Scientist: The target is the bacterial protein ApaG: MSGRVRALKVEVKTAFLGEEVKPGGGERYMFAYTVTMENTGTIPARLLGRRWVITDANGKRIEVVGEGVVGEHPYLRPGEAFQYTSSAAIETPVGSMHGSYQMVADDGVPFDAPIEPFSLAIPRNKLH

The starting design is a 94-residue minibinder: SEEERRRRLEKVKERMPEILEKFGDNPAAMLAILIIIVFKVYGPLDPEERKEVLIKVLEEELGLPPEVIEKVREAVGKDFDKMLDEFLENLKFQ

Structure prediction before any mutation:
């Protein structure tokens, strides 16, 4: 079958890096996240941008929209993967992230690759 | 200040067991995490200082197992300047 499939599988691992005090008071909880993305489609595609929605336990939402990831616009042929690590901060010990990558396939057709929601949480022994 | 940096590093050291469980077998991810830590603790550094501080933190400040230190040191020797430059450029525009 020669049908065109435009798809990107996205997996994310996180780690809590520690807490810090904001300028002006209050705490921020810092996390690293490592994204692995794989072209699971049948046509090559390039990443153009990212959109993140970060939500803390108070319901505060921050939206981050930008070009590329870590200064790159990965070009992925079918079966190829790209991995990068970045950071996020929230004002509560738990929260969540989700979003999408803006992609364009080699045939010029744009598509979004969803990033399923995942939790940001400090280690369980610090939630008590 | 130096006292504040030491305190921040002690807090990060407390997190290393969990970080190692998730990423300890991935030297590239560990190096990226280490770069993030150095930036957060030390802020911007002169280019000559960046690698030296990163090596010191890797080897002396986080309590990492020797085998992890060695694997990450190999990654530092191969890709540090490129990886750091990419990280710093990305932070400038986010």
């Amino acid at each position: 079958m020669s049908g065109r499939v435009r798809a990107l599988k996205v997996e994310v691992k996180t780690a809590f890096l520690g807490e810090e005090v904001k300028p002006g008071g209050g705490e921020r909880y810092m996390f690293a996240y490592t994204v692995t993305m794989e072209n699971t489609g049948t046509i090559p595609a390039r990443l153009l941008g990212r959109r993140w929605v970060i939500t803390d336990a108070n319901g505060k939402r921050i939206e981050v929209v930008g070009e590329g990831v870590v200064g790159e616009h990965p070009y992925l042929r079918p079966g190829e993967a790209f991995q990068y690590t970045s950071s996020a901060a929230i004002e509560t010990p738990v929260g969540s992230m989700h979003g999408s990558y803006q992609m364009v396939a080699d045939d010029g057709v744009p598509f979004d690759a969803p990033i399923e929601p995942f939790s940001l949480a400090i280690p369980r022994n610090k939630l008590h | 200040s130096e006292e504040e940096r030491r305190r921040r590093l002690e807090k990060v050291k407390e997190r290393m067991p969990e970080i190692l469980e998730k990423f300890g077998d991935n030297p590239a991810a560990m190096l990226a995490i280490l770069i993030i830590i150095v930036f957060k603790v030390y802020g911007p550094l002169d280019p000559e200082e960046r690698k030296e501080v990163l090596i010191k933190v890797l080897e002396e400040e986080l309590g990492l197992p020797p085998e992890v230190i060695e694997k990450v040191r190999e990654a530092v020797g191969k890709d540090f300047d490129k990886m750091l430059d990419e990280f710093l450029e990305n932070l400038k525009f986010q």

How does it sit?

Colleague: Its helices lie against the target's strands. On helix 1, F23 rests on target K13, T14 and T34. On helix 2, I33 meets target A32, and I36 meets target L17 and S87. On helix 4, N90 touches target V70. All structures and effects on binding here are computed, not measured.

Scientist: How would V12→F + F23→H change the binder's engagement with the target?

Colleague: It weakens predicted engagement. Binder V12, also on helix 1, only grazes target L17, while F23 loses its phenyl ring for a smaller, more polar one. The variant has no reliable placement, and neither substitution can be blamed alone.

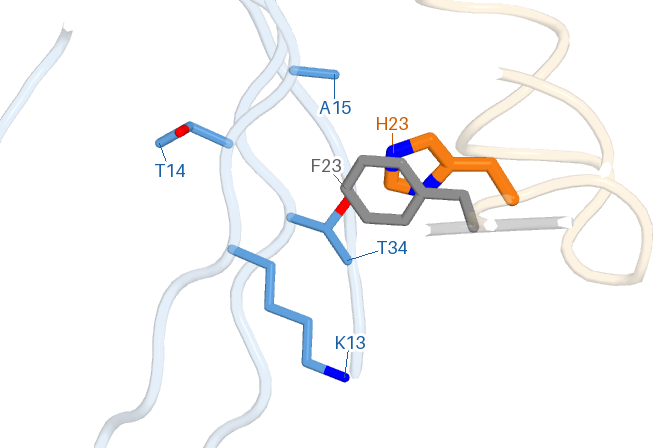
F23→H near target K13, T14, A15 and T34, with the old side chain gray, the new one orange and target residues blue. These views use one predicted model apiece and draw its polar contacts as dashes; only those that persist from model to model count as bonds in the text.

Scientist: Is F23→S + Q94→G neutral as far as binding goes?

Colleague: No, it's predicted to be detrimental. Serine removes the ring lying on the target strands, and glycine trims the binder's last residue, which brushes target S86. Lost ring packing is a plausible cause, but the new contacts are uncertain.

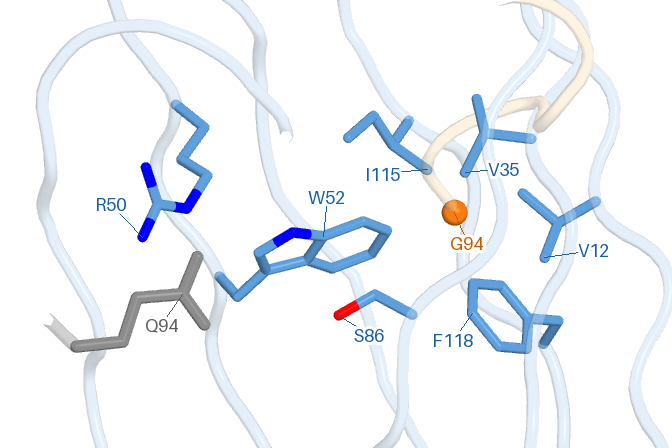
Q94→G laid onto the parent's pose, near target R50, W52 and S86.

Scientist: Does I36→R + N90→I cost us anything in binding?

Colleague: Yes, predicted binding drops, and no clear pose emerges. Arginine brings a long, charged chain where isoleucine meets hydrophobic target L17, while binder position 90 loses its polar amide. Either could matter.

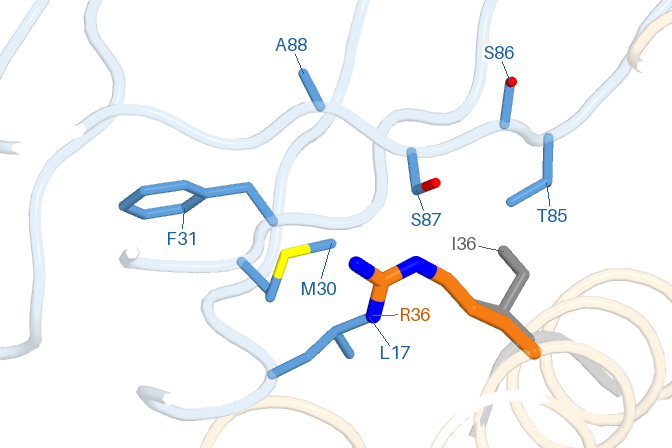
I36→R laid onto the parent's pose, near target L17, M30 and S87.

Scientist: Is the F23→Y variant a weaker or stronger partner?

Colleague: Weaker, the prediction suggests, with no dependable pose. Tyrosine adds only a hydroxyl, so the patch at target K13, T14 and T34 may accommodate extra length or polarity poorly.

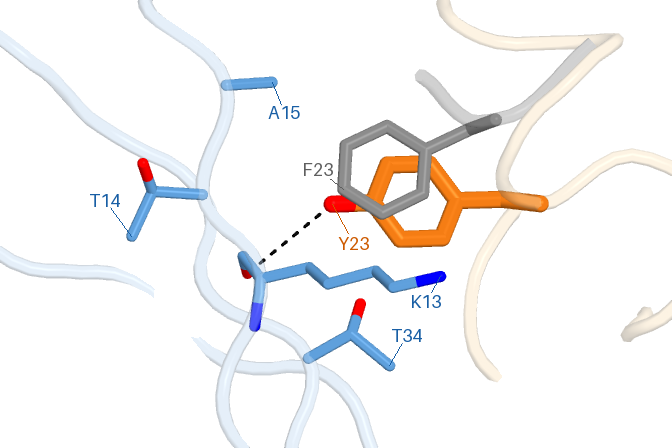
F23→Y beside target K13, T14, A15 and T34.

Scientist: How would A29→Q change engagement?

Colleague: It weakens modelled engagement and leaves the placement unresolved. This helix 2 alanine lightly touches target T34 and T85, where there may be too little room for glutamine.

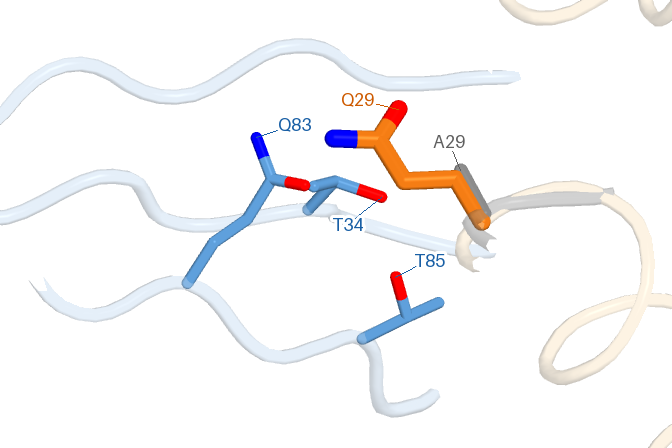
A29→Q laid onto the parent's pose, near target T34, Q83 and T85.

Scientist: Is F23→T a neutral change?

Colleague: No, it's computed to be detrimental, with no trustworthy pose. Short, polar threonine probably cannot cover target K13, T14 and T34 as a flat ring does.

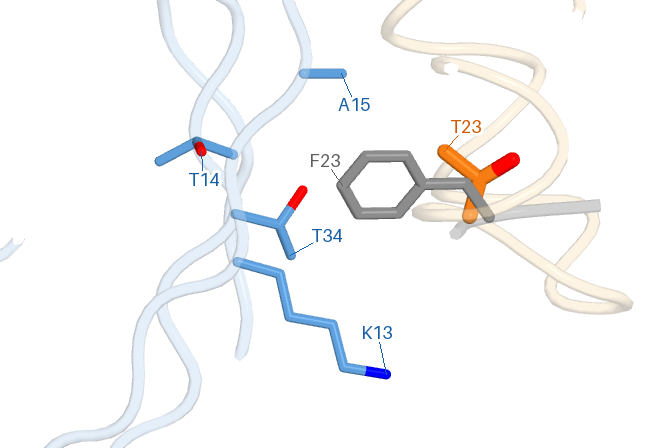
F23→T laid onto the parent's pose, beside target K13, T14, A15 and T34.

Scientist: Does K11→R + A29→G cost us anything?

Colleague: Yes, some predicted binding is lost, and the docking becomes uncertain. Binder K11, on helix 1, has no persistent target contact. Glycine removes the methyl near target T34 and T85 and may loosen helix 2, though its effect isn't isolated.

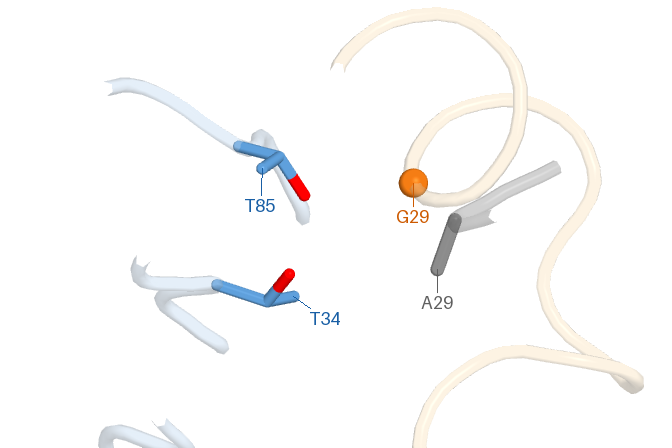
A29→G beside target T34 and T85.

Scientist: Is the F23→G + E86→H variant a weaker or stronger partner?

Colleague: Weaker, by prediction. Histidine on helix 4 removes a negative charge near target E72, but glycine strips away the binder's F23 ring. Lost packing may outweigh any relief of repulsion, though there is no settled pose to check.

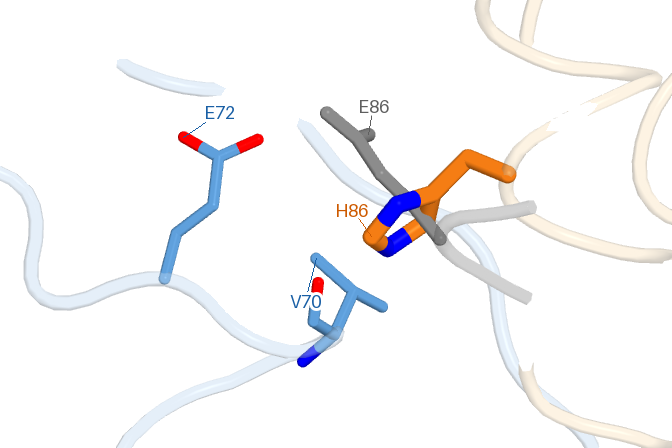
E86→H laid onto the parent's pose, near target V70 and E72.

Scientist: How would K40→V change engagement?

Colleague: It greatly strengthens predicted engagement. The helix 2 lysine has no lasting partner, whereas valine nestles against target G18 and M30, a patch that seems to suit a compact, nonpolar side chain. The pose also shifts: binder R15 hydrogen-bonds to the backbone of target F16, binder I33 reaches target L17, and binder I36 reaches target A32. This variant becomes the parent sequence.

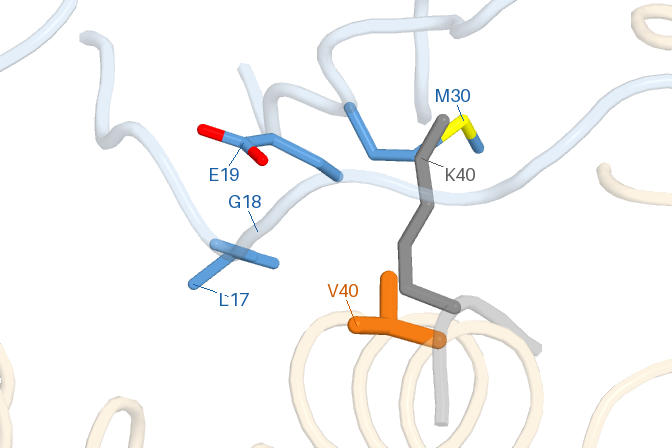
K40→V near target L17, G18, E19 and M30, with the old binder laid onto the new pose.

Scientist: Is K11→R + F39→Y neutral?

Colleague: No, it's predicted to be highly beneficial. On helix 2, tyrosine keeps the ring against target E20 and M30 and adds a hydrogen bond to E20. Arginine, like the lysine before it, sits near positively charged target K126. Binder R8, V40 and Q94 gain contacts with target V21, E19 and R28, respectively. The hydroxyl is a tempting explanation, but the substitutions come together, and both enter the parent sequence.

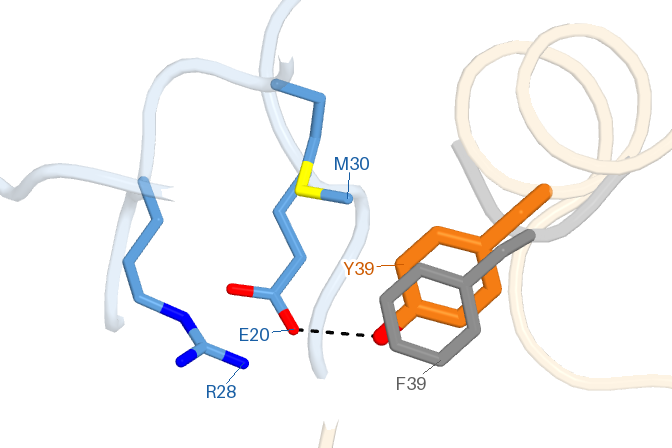
F39→Y beside target E20, R28 and M30.

Scientist: Does N26→Q + N90→Y cost us any binding?

Colleague: Yes, the predicted loss is large. Binder loop position 26 keeps its hydrogen bond to target Q83. In the parent's pose, binder N90 hydrogen-bonds to the side chain and backbone of target S87, whereas tyrosine merely leans on S87 and A88. Binder L91 also leaves target M30. A small amide may suit this stretch better than a bulky ring.

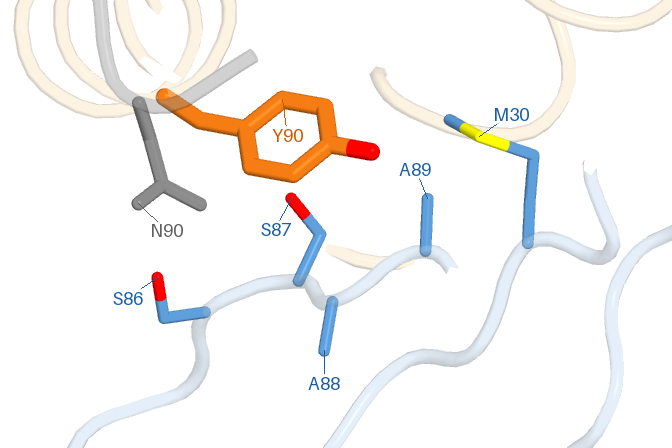
N90→Y near target S86, S87, A88 and A89.

Scientist: Is the V40→Q variant a weaker or stronger partner?

Colleague: Much weaker, it appears from the prediction. Glutamine still touches target M30 and hydrogen-bonds to the backbone of target G18, but loses valine's packing against G18 and E19. Binder Y39 also loses its hydrogen bond to target E20 and its contact with M30. Like lysine, glutamine may be too long and polar here.

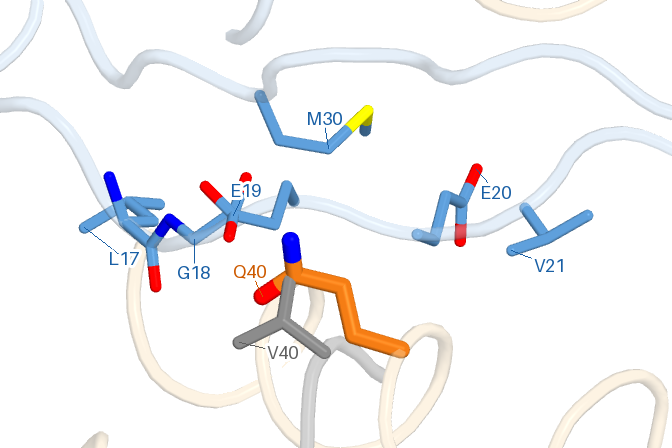
V40→Q near target G18, E19, E20 and M30.

Scientist: How would F87→P change engagement?

Colleague: It sharply weakens computed engagement. The helix 4 phenylalanine lies against target M30 and S87, while proline holds no consistent contact and probably distorts the helix. Binder N90 loses a hydrogen bond to target S87, and a new salt bridge from binder E86 to target R50 doesn't compensate.

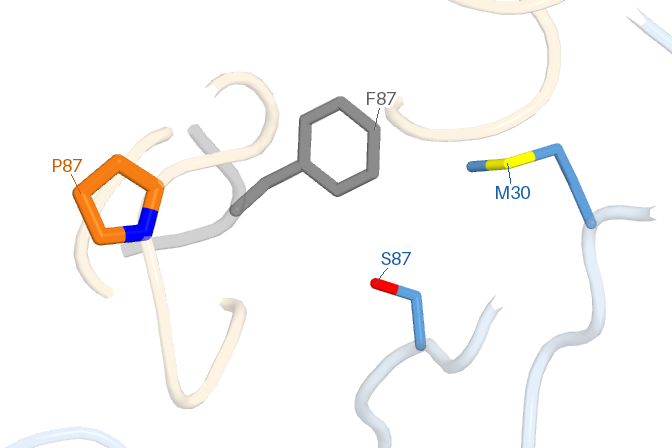
F87→P beside target M30 and S87.

Scientist: Is A28→Q + A32→M a neutral change to the binder?

Colleague: No, it's predicted to be beneficial. Both sit on helix 2. Methionine extends alanine's contact with target T85 to S86, perhaps filling spare space, while glutamine grazes T85 from a previously unengaged position. Binder A29 settles against target T85, and binder E86 hydrogen-bonds to target S86. The pair shares the credit and joins the parent sequence.

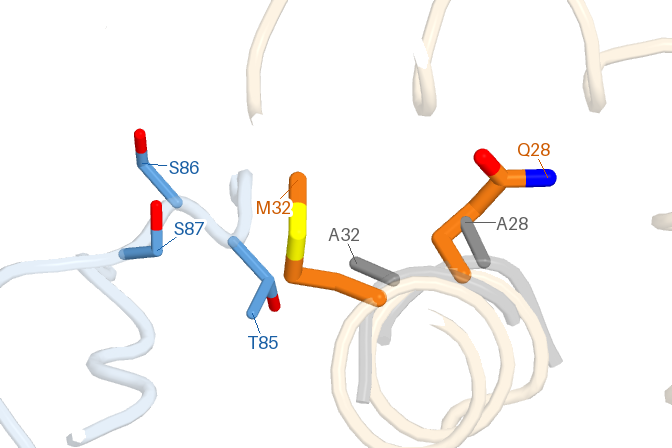
A28→Q + A32→M near target T85, S86 and S87.

Scientist: Does I36→H + G43→K cost us anything?

Colleague: Yes, a great deal of predicted binding. Histidine keeps touching target L17, reaches M30 and hydrogen-bonds to S87, but leaves target A32. Lysine forms a salt bridge with target E20, where the loop glycine only skims V21. Meanwhile, binder V40 loses target M30, and binder F87 loses target S87. The new polar contacts seemingly don't repay the disturbed packing.

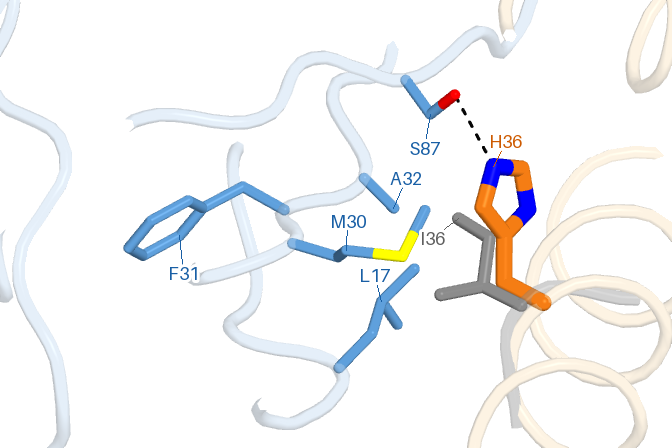
I36→H near target L17, M30, A32 and S87.

Scientist: Is the I33→F + Y39→K variant a weaker or stronger partner?

Colleague: Weaker, as modelled. Phenylalanine adds target A15 and A32 to isoleucine's contact with L17. Lysine forms a salt bridge with target E20, but gives up tyrosine's packing against M30 and brings positive charge near target R28. That trade may be responsible, though the larger ring at binder position 33 could also contribute.

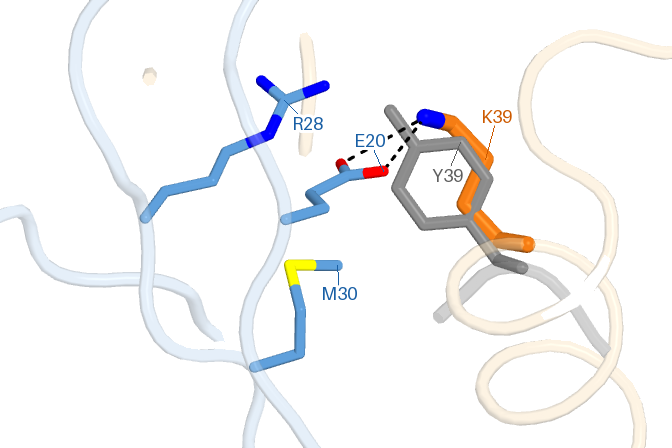
Y39→K beside target E20, R28 and M30.

Scientist: Which variant ranks highest overall?

Colleague: The one carrying K11→R + A28→Q + A32→M + F39→Y + K40→V. Its interface is confidently predicted, and it ranks far above the start: SEEERRRRLERVKERMPEILEKFGDNPQAMLMILIIIVYVVYGPLDPEERKEVLIKVLEEELGLPPEVIEKVREAVGKDFDKMLDEFLENLKFQ

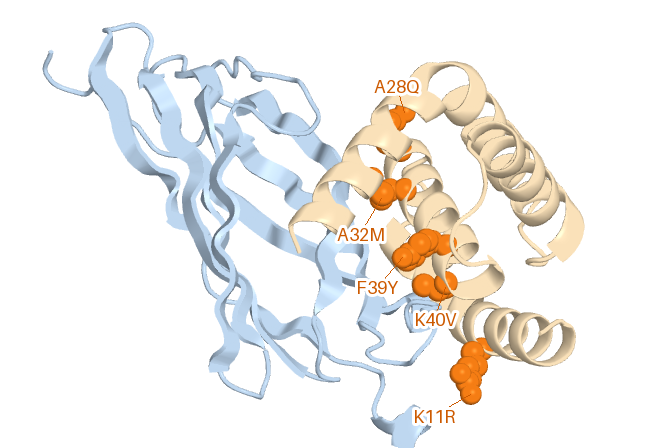
The final complex, with the target pale blue, the binder pale orange and side chains that differ from the start as orange spheres.

Scientist: So what does this target want from a binder?

Colleague: The predictions favor close nonpolar packing around target L17, G18, M30 and A32, supplied by aliphatic I33 and I36, compact V40 and aromatic F87 on the binder. They favor phenylalanine at binder position 23, over target K13 to A15 and T34. Less certainly, since the evidence comes from paired substitutions, they favor tyrosine at 39 for target E20 and M30, asparagine at 90 for target S86 and S87, and methionine at 32 with glutamine at 28 near target T85.

They disfavor shrinking or adding polarity to binder F23, glutamine in place of the small A29, long polar side chains at 40, proline at 87 and, probably, polar ones at 36. A new hydrogen bond or salt bridge is expected to help mainly when the surrounding packing survives.